The binder covered a largely helical surface of the Ltp-like HTH region domain-containing protein, a putative host cell surface-exposed lipoprotein from the Terrabacteria group. This surface and its adjoining loops presented methionines and tyrosines among glutamines and positively charged side chains, and the 80-residue minibinder lay against it with two helices.

Target sequence: MLKEAQAELEKKQKEQEASVPVEYKNALKQADSYANRMHMSKQGVYDQLTSEYGGKFTADAAQYAIDNVKSDWNNNALEQAKRYQSMMSMSTSRIYDQLTSQYGGKFTPEEAQYAIDNLGN

Starting design: DDDDDEIIRRYLNFIEEEMKEFLRLKREKGSPKVLKSLFSNILMHIEILSEIVGSPELQRRLFKIAKAFFKKLRRDDDDD

Folding the sequences together gives this model.
């Protein structure tokens, strides 16, 4: 019973992936780069994908991309935090504010707190 | 590799737009807190992009864009 349910779920997932438009797949490919090479937050990736001067993807394609991209969002916040600290000499309080800023990182409070907690490690 | 270059060019375009937005808000006397956050975010994008760009052409473009931005900032500060 458990194996049968898992097999049916996997079959349905493959059927959905086969029907995904090329634009959605391309948005996902770019999301992977923004998230995993640029260490952007999930909201930052969405904004980059939909930007007129960036990806110009439709909102639906960008939403699909951020729902399906595989990234460690906590680590992305930490990677930016390290650079704010070492390259820009920011205090931990200033780094937290910058990571969560709507004009900055757009990370969640939880992601920013993870970054602060792990800067010394 | 050509796909990586295209993605990098889109990063560069986005950074230029961030720079334009920053300069516009600075001319319009926008909030110092907002300006500081935008500036720090632009510096973060420049720093990370400089780490990942492999192409000499794209490296030169990144440096050119960054240099022009910092030059405009120094002129604006001198005018204050």
């Amino acid at each position: 019973m458990l194996k049968e349910a898992q097999a049916e779920l996997e079959k349905k997932q493959k059927e959905q992936e086969a029907s995904v438009p090329v634009e959605y797949k391309n948005a996902l490919k770019q999301a992977d780069s923004y998230a995993n090479r640029m260490h952007m937050s999930k909201q930052g990736v969405y904004d980059q994908l939909t930007s007129e001067y960036g990806g110009k993807f439709t909102a639906d394609a960008a939403q699909y991309a951020i729902d399906n991209v595989k990234s460690d969002w906590n680590n992305n916040a930490l990677e930016q935090a390290k650079r704010y600290q070492s390259m820009m000499s920011m205090s931990t309080s200033r780094i937290y504010d910058q990571l969560t800023s709507q004009y900055g990182g757009k990370f969640t409070p939880e992601e920013a707190q993870y970054a602060i907690d792990n800067l010394g490690n | 590799d050509d796909d990586d270059d295209e993605i990098i060019r889109r990063y560069l375009n986005f950074i230029e737009e961030e720079m334009k937005e920053f300069l516009r808000l600075k001319r319009e006397k926008g909030s110092p807190k907002v300006l500081k956050s935008l500036f720090s975010n632009i510096l973060m994008h420049i720093e990370i992009l400089s780490e990942i760009v492999g192409s000499p052409e794209l490296q030169r473009r990144l440096f050119k864009i960054a240099k022009a931005f910092f030059k405009k900032l120094r002129r604006d500060d001198d005018d204050d």

All structures and binding outcomes described here were predicted by computation, not measured. Each variant was made from the best design so far and compared with it. Replacements always refer to the binder, and the residues they touched belong to the target.

The first variant was F14W/S37T/M44E. Originally, binder Phe14 rested on target Gln48 and Ser51, Ser37 hydrogen-bonded to Gln98 and Ser101, and Met44 lay against Gln80, Arg83, Tyr84 and Met88. The result was a large predicted loss. Trp14 kept only Gln48, Thr37 lacked the serine's side-chain hydrogen bonds, and Glu44 bonded to Tyr84 but left Met88. Placing a charge in that partly nonpolar site may have been costly.

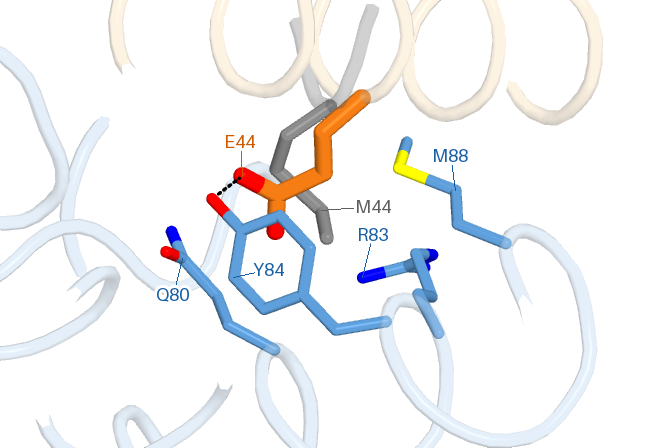
M44E beside target Gln80, Arg83, Tyr84 and Met88, with the old side chain gray, the new one orange and target residues blue. Here and below, any dashes link polar atoms that lie close in one sampled model; only those that persist from model to model count as bonds in the text.

In V34L/S40T/L49F, the replaced residues had touched target Tyr103, Gln98 and Met38, respectively. This variant was predicted to bind far worse. Leu34 stayed on Tyr103 and Thr40 additionally reached Tyr84 and Met90, but Phe49 had no stable partner. The added bulk may have fitted poorly.

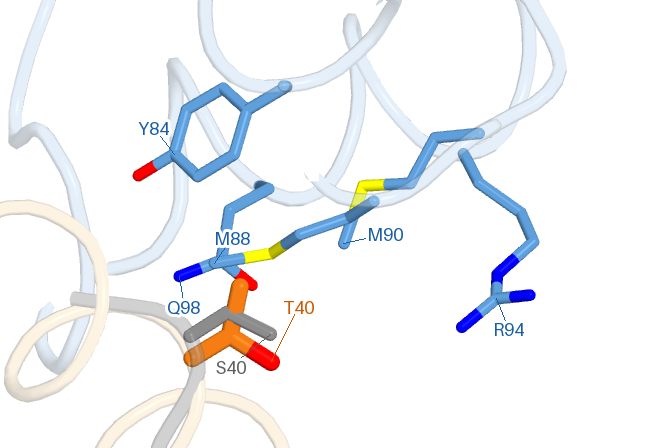
S40T among target Tyr84, Met90 and Gln98.

M44I/I52L altered binder Met44, seated by target Tyr84, and Ile52, which leaned on Arg37. By the score it was far inferior. Ile44 lost Gln80, and Leu52 moved from Arg37 to Met38, while binder Glu47 gained a salt bridge to Arg83. Both replacements preserved hydrophobicity, suggesting that side-chain shape mattered.

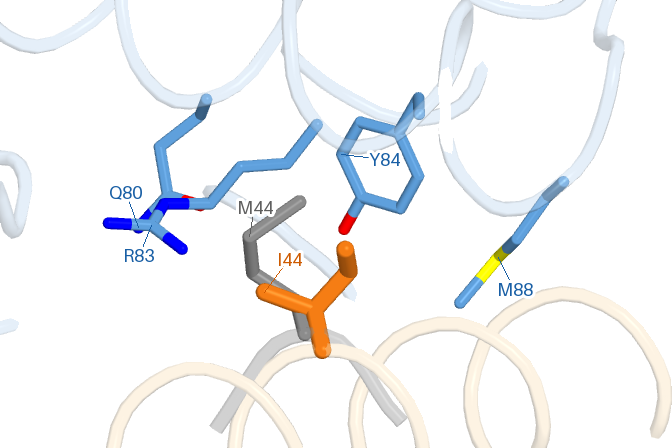
M44I with target Gln80, Arg83, Tyr84 and Met88.

I7V/S40P/I52T changed binder Ile7, which sat against target Gln30, Ser33 and Tyr34, along with the residues touching Gln98 and Arg37. Predicted binding was about the same. Val7 kept its partners, Pro40 added Met90, and Thr52 made a backbone hydrogen bond with Arg37. These additions may have offset a hydrogen bond lost between binder Ser37 and Gln98.

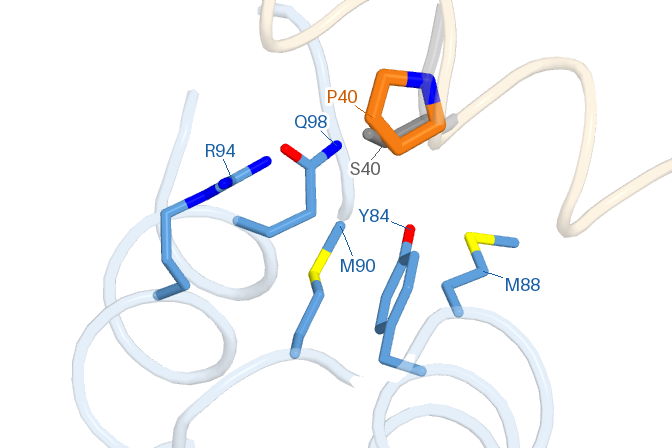
S40P near target Met90, Arg94 and Gln98.

S37N/N41W replaced the serine bonded to target Gln98 and Ser101 and the asparagine resting on Gly104. The pair was predicted to impair binding. Asn37 bonded to Arg94 and Ser101, and Trp41 covered Gly104 and Gly105, but binder Ser40 and Met44 left Gln98 and Met88, respectively. Larger residues against this target loop may have displaced the second helix.

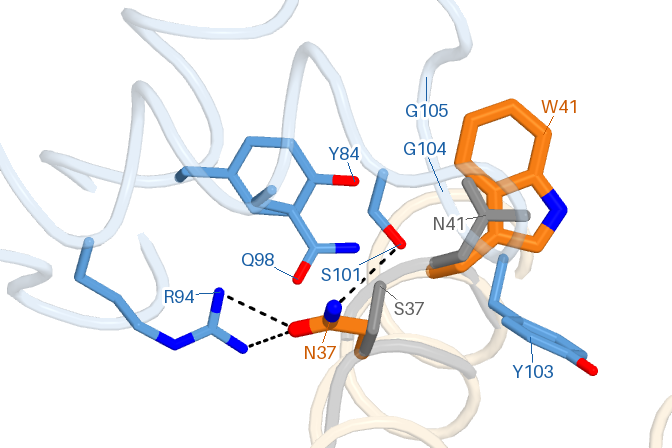
S37N/N41W facing target Arg94, Ser101, Gly104 and Gly105.

Before Y11Q/E51K, binder Tyr11 lay on target Tyr34 and Met38, and Glu51 formed a salt bridge with Arg83. A predicted loss followed. Gln11 kept Met38 and bonded to Gln48 but left Tyr34, and Lys51 made no lasting contact. Either reduced nonpolar packing or the charge reversal could have been responsible.

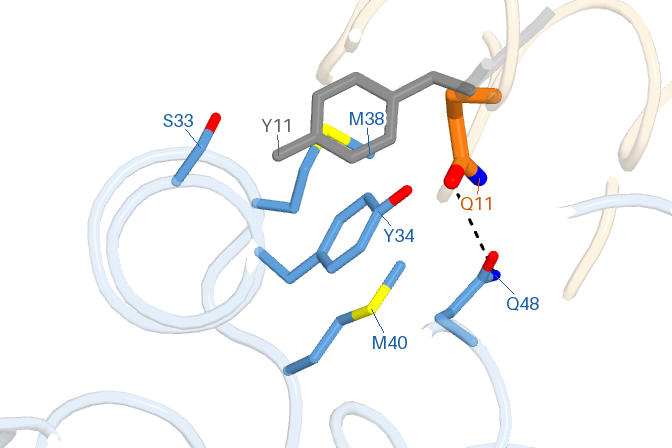
Y11Q beside target Tyr34, Met38 and Gln48.

K36T/S37R/E51W changed binder Lys36, which only grazed target Arg94 and Gln98, together with the hydrogen-bonding Ser37 and salt-bridging Glu51. Binding was predicted to be far worse. The variant could not be placed reliably on the target, so its contacts were unknown. Crowding at position 37 and removal of the salt bridge were plausible causes.

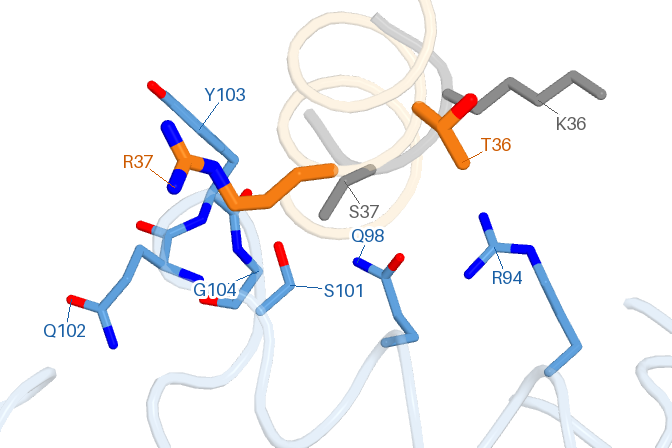
S37R/K36T near target Arg94, Gln98 and Ser101, with the variant superimposed on the earlier design's pose.

D3Y/E17L/E51Q removed acidic binder residues: Asp3 had paired with target Lys29, Glu17 had touched Tyr53, and Glu51 had paired with Arg83. The variant was inferior by the score. Tyr3 found no consistent partner, Leu17 stayed on Tyr53, and Gln51 hydrogen-bonded to Arg83. Weaker attraction to the target's positive charges was a likely reason.

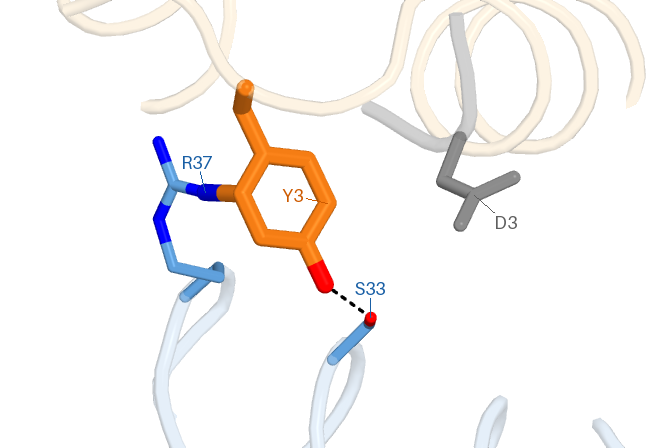
D3Y near target Ser33 and Arg37, with the old binder superimposed on the new pose.

N13H/E47Y involved binder Asn13, in marginal contact with target Tyr53, and Glu47, which lay on Met87. The prediction was essentially unchanged. His13 remained peripheral, and Tyr47 reached Met88 as well as Met87, apparently to little benefit.

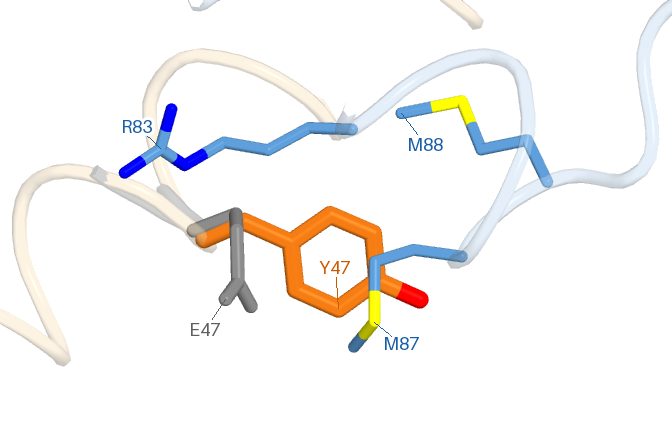
E47Y with target Arg83, Met87 and Met88.

E51R/I52M replaced the neighboring binder residues that engaged target Arg83 and Arg37. It was predicted to impair binding greatly. Arg51 put a positive charge near Arg83, Met52 shifted to Met38, and Met44 lost Met88. Repulsion probably contributed, despite a new salt bridge from binder Glu47 to Arg83.

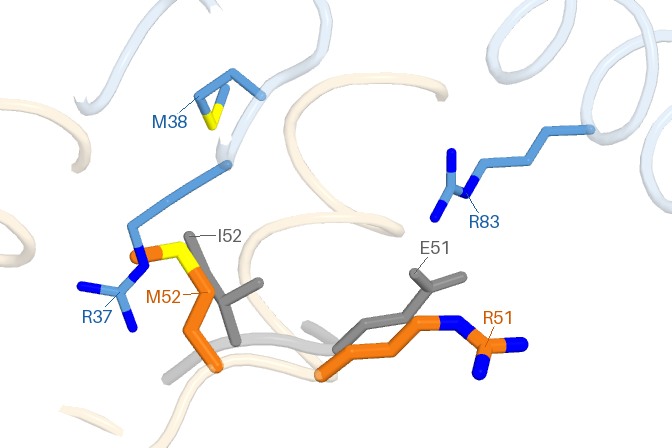
I52M/E51R beside target Arg37, Met38 and Arg83.

I7F/M44L changed the isoleucine on target Gln30, Ser33 and Tyr34 and the methionine on Gln80, Arg83, Tyr84 and Met88. It gave a predicted gain and displaced the starting sequence as the best design so far. Phe7 exchanged Gln30 for Met38, while Leu44 retained all the methionine's partners except Met88. The ring may have covered the nonpolar patch more fully, or leucine may have fitted its site better; neither was tested alone.

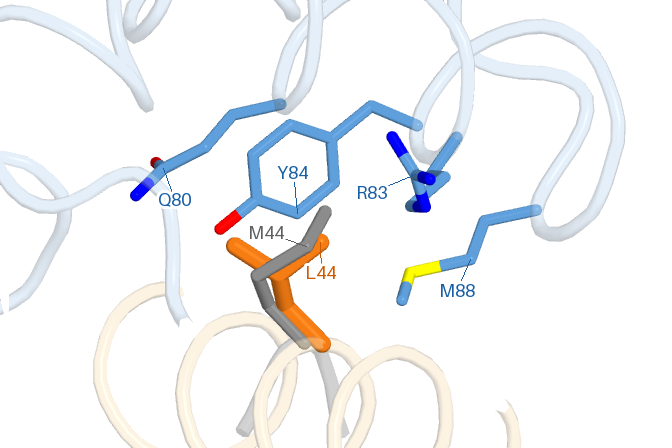
M44L against target Gln80, Arg83, Tyr84 and Met88.

On this new background, S40A/I52H replaced the residues touching target Gln98 and Arg37. The two designs were comparable by the score. Ala40 still touched Gln98, and His52 stayed on Arg37 and bonded to its backbone. The serine hydroxyl appeared dispensable.

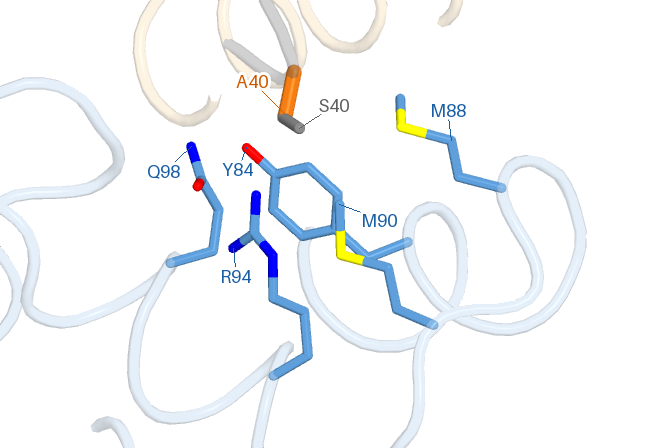
S40A among target Tyr84, Arg94 and Gln98.

In F14V/E47Y/I48M, binder Phe14 had contacted target Gln48 and Tyr53, Glu47 had met Arg83 and Met87, and Ile48 had spanned Met38 and Arg83. Neither a gain nor a loss was predicted. Val14 hardly reached its partners, whereas Tyr47 and Met48 kept theirs and Met48 added His39. Packing gained in one place may have balanced packing lost in another.

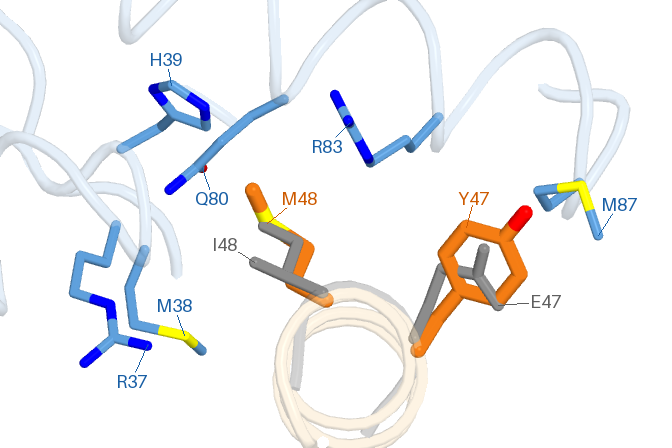
I48M/E47Y with target Met38, His39, Arg83 and Met87.

S37M/I48E/I52R changed the serine bonded to target Gln98 and Ser101 and the isoleucines covering Met38, Arg83 and Arg37. This combination was predicted to bind worse. Met37 traded side-chain hydrogen bonds for packing, Glu48 bonded to His39 but left Arg83, and Arg52 lay on Arg37 and Met38, close to Arg83. Lost hydrogen bonds and poorly placed charges may have outweighed the added contacts.

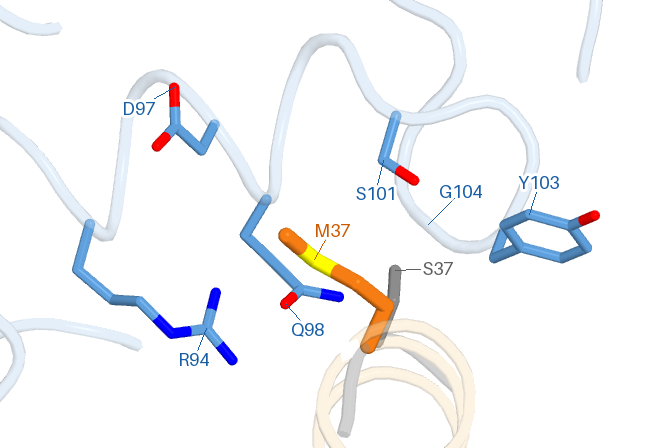
S37M beside target Asp97, Gln98, Ser101 and Tyr103.

Before K36D/L38M/E47T, binder Lys36 brushed target Arg94, Leu38 rested on Tyr103, and Glu47 touched Arg83 and Met87. Predicted binding hardly moved. Asp36 formed a salt bridge with Arg94, the new methionine stayed on Tyr103, and Thr47 largely withdrew from the target. The new charge pair may have done no more than compensate for that withdrawal.

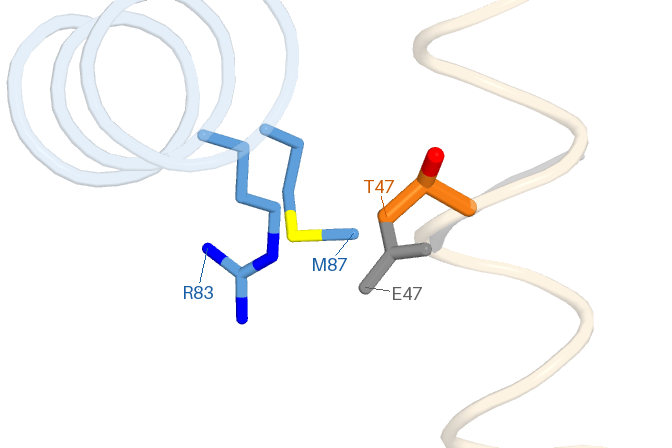
E47T near target Arg83 and Met87.

Y11M/F14Y/L23F altered binder Tyr11, then on target Tyr34, Met38 and Met40; Phe14, on Gln48 and Tyr53; and Leu23, which had no persistent contact. It was superior by the score and was carried forward as the best design so far. Met11 kept the same partners, Tyr14 retained only Gln48, and Phe23 stayed off the interface. A flexible methionine may have suited the patch, but the contacts did not explain the gain.

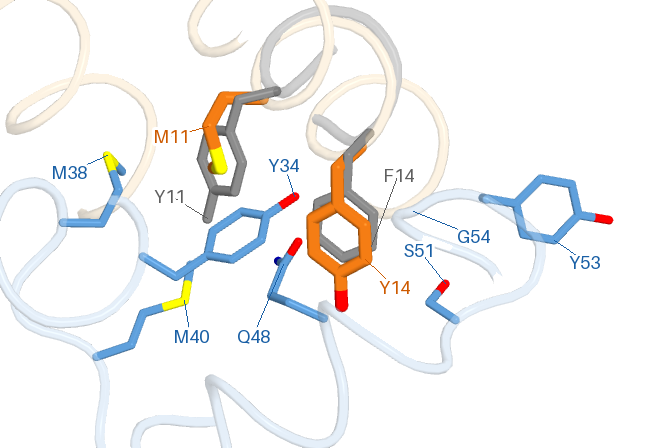
Y11M/F14Y with target Tyr34, Met38, Met40, Gln48 and Tyr53.

V34T/S37A replaced the valine on target Tyr103 and the serine bonded to Gln98 and Ser101. It was predicted to bind about equally well. Both new residues touched Tyr103, and Ala37 kept the backbone hydrogen bond to Gln98. The serine's side-chain bonds thus seemed expendable, making size a likelier explanation for any earlier penalty at position 37.

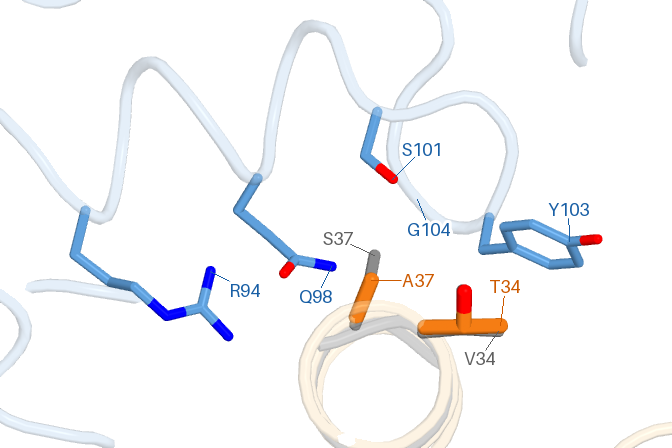
S37A/V34T facing target Gln98, Ser101 and Tyr103.

In D4N/E17G/V34T, binder Asp4 had formed a salt bridge with target Arg37, while Glu17 and Val34 had lain on Tyr53 and Tyr103. The variant was roughly level by the score. Asn4 hydrogen-bonded to Arg37, Gly17 scarcely reached Tyr53, Thr34 held its contact, and Leu49 gained one with Met38. The hydrogen bond may have stood in adequately for the charge pair.

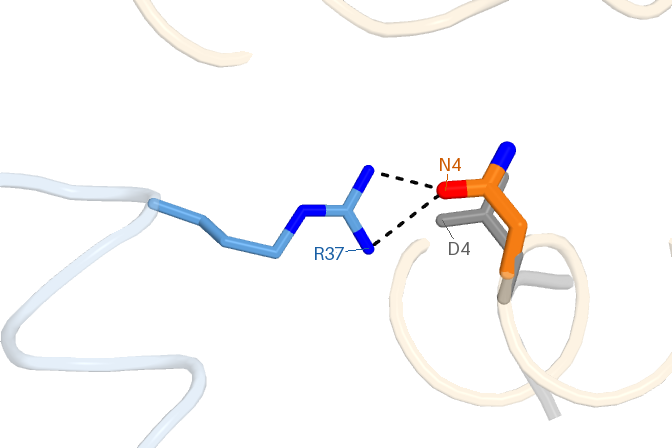
D4N beside target Arg37.

F7R/Y14V exchanged the phenylalanine on target Ser33, Tyr34 and Met38 and the tyrosine on Gln48. The predicted loss was large, and no dependable binding arrangement emerged. Valine at position 14 had been tolerated in another combination, so the likelier cause was Arg7, which would bring a positive charge to a nonpolar patch beside target Arg37.

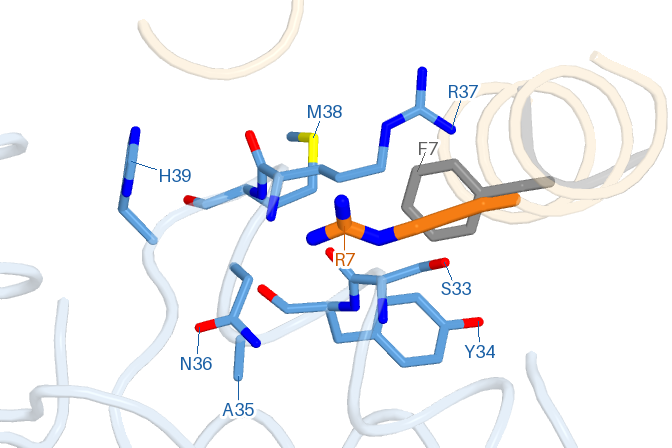
F7R near target Ser33, Tyr34, Arg37 and Met38, with the variant superimposed on the earlier design's pose.

The best design overall combined I7F/M44L with Y11M/F14Y/L23F. It was predicted to bind far better than the starting design, and its interface was modelled with confidence.

Final design: DDDDDEFIRRMLNYIEEEMKEFFRLKREKGSPKVLKSLFSNILLHIEILSEIVGSPELQRRLFKIAKAFFKKLRRDDDDD

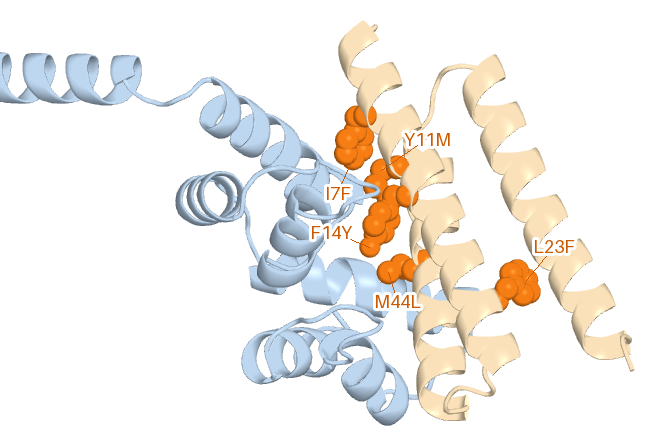
The final complex, with the target pale blue, the binder pale orange and side chains that differ from the start as orange spheres.

The predictions favored a nonpolar center: binder Phe7 and Met11 over target Tyr34 and Met38, Leu44 against Gln80, Arg83 and Tyr84, and isoleucine or methionine at position 48 between Met38 and Arg83. Around it, they favored acidic residues facing the target's positive charges, most clearly Glu51 opposite Arg83, since every variant lacking it was inferior. Asp3 and Asp4 likewise paired with Lys29 and Arg37, although asparagine was tolerated at position 4. Binder position 37 suited a small serine or alanine with a backbone hydrogen bond to Gln98, and position 52 suited isoleucine, threonine or histidine on Arg37. Positions 14 and 47 accepted varied side chains.

Because replacements were always combined, their individual effects remained inferences. With that limit, the predictions disfavored arginine at binder position 7, glutamine at 11, anything larger than serine at 37, glutamate or isoleucine at 44, glutamate at 48, positive charge at 51, and side chains at 52 that strayed onto target Met38.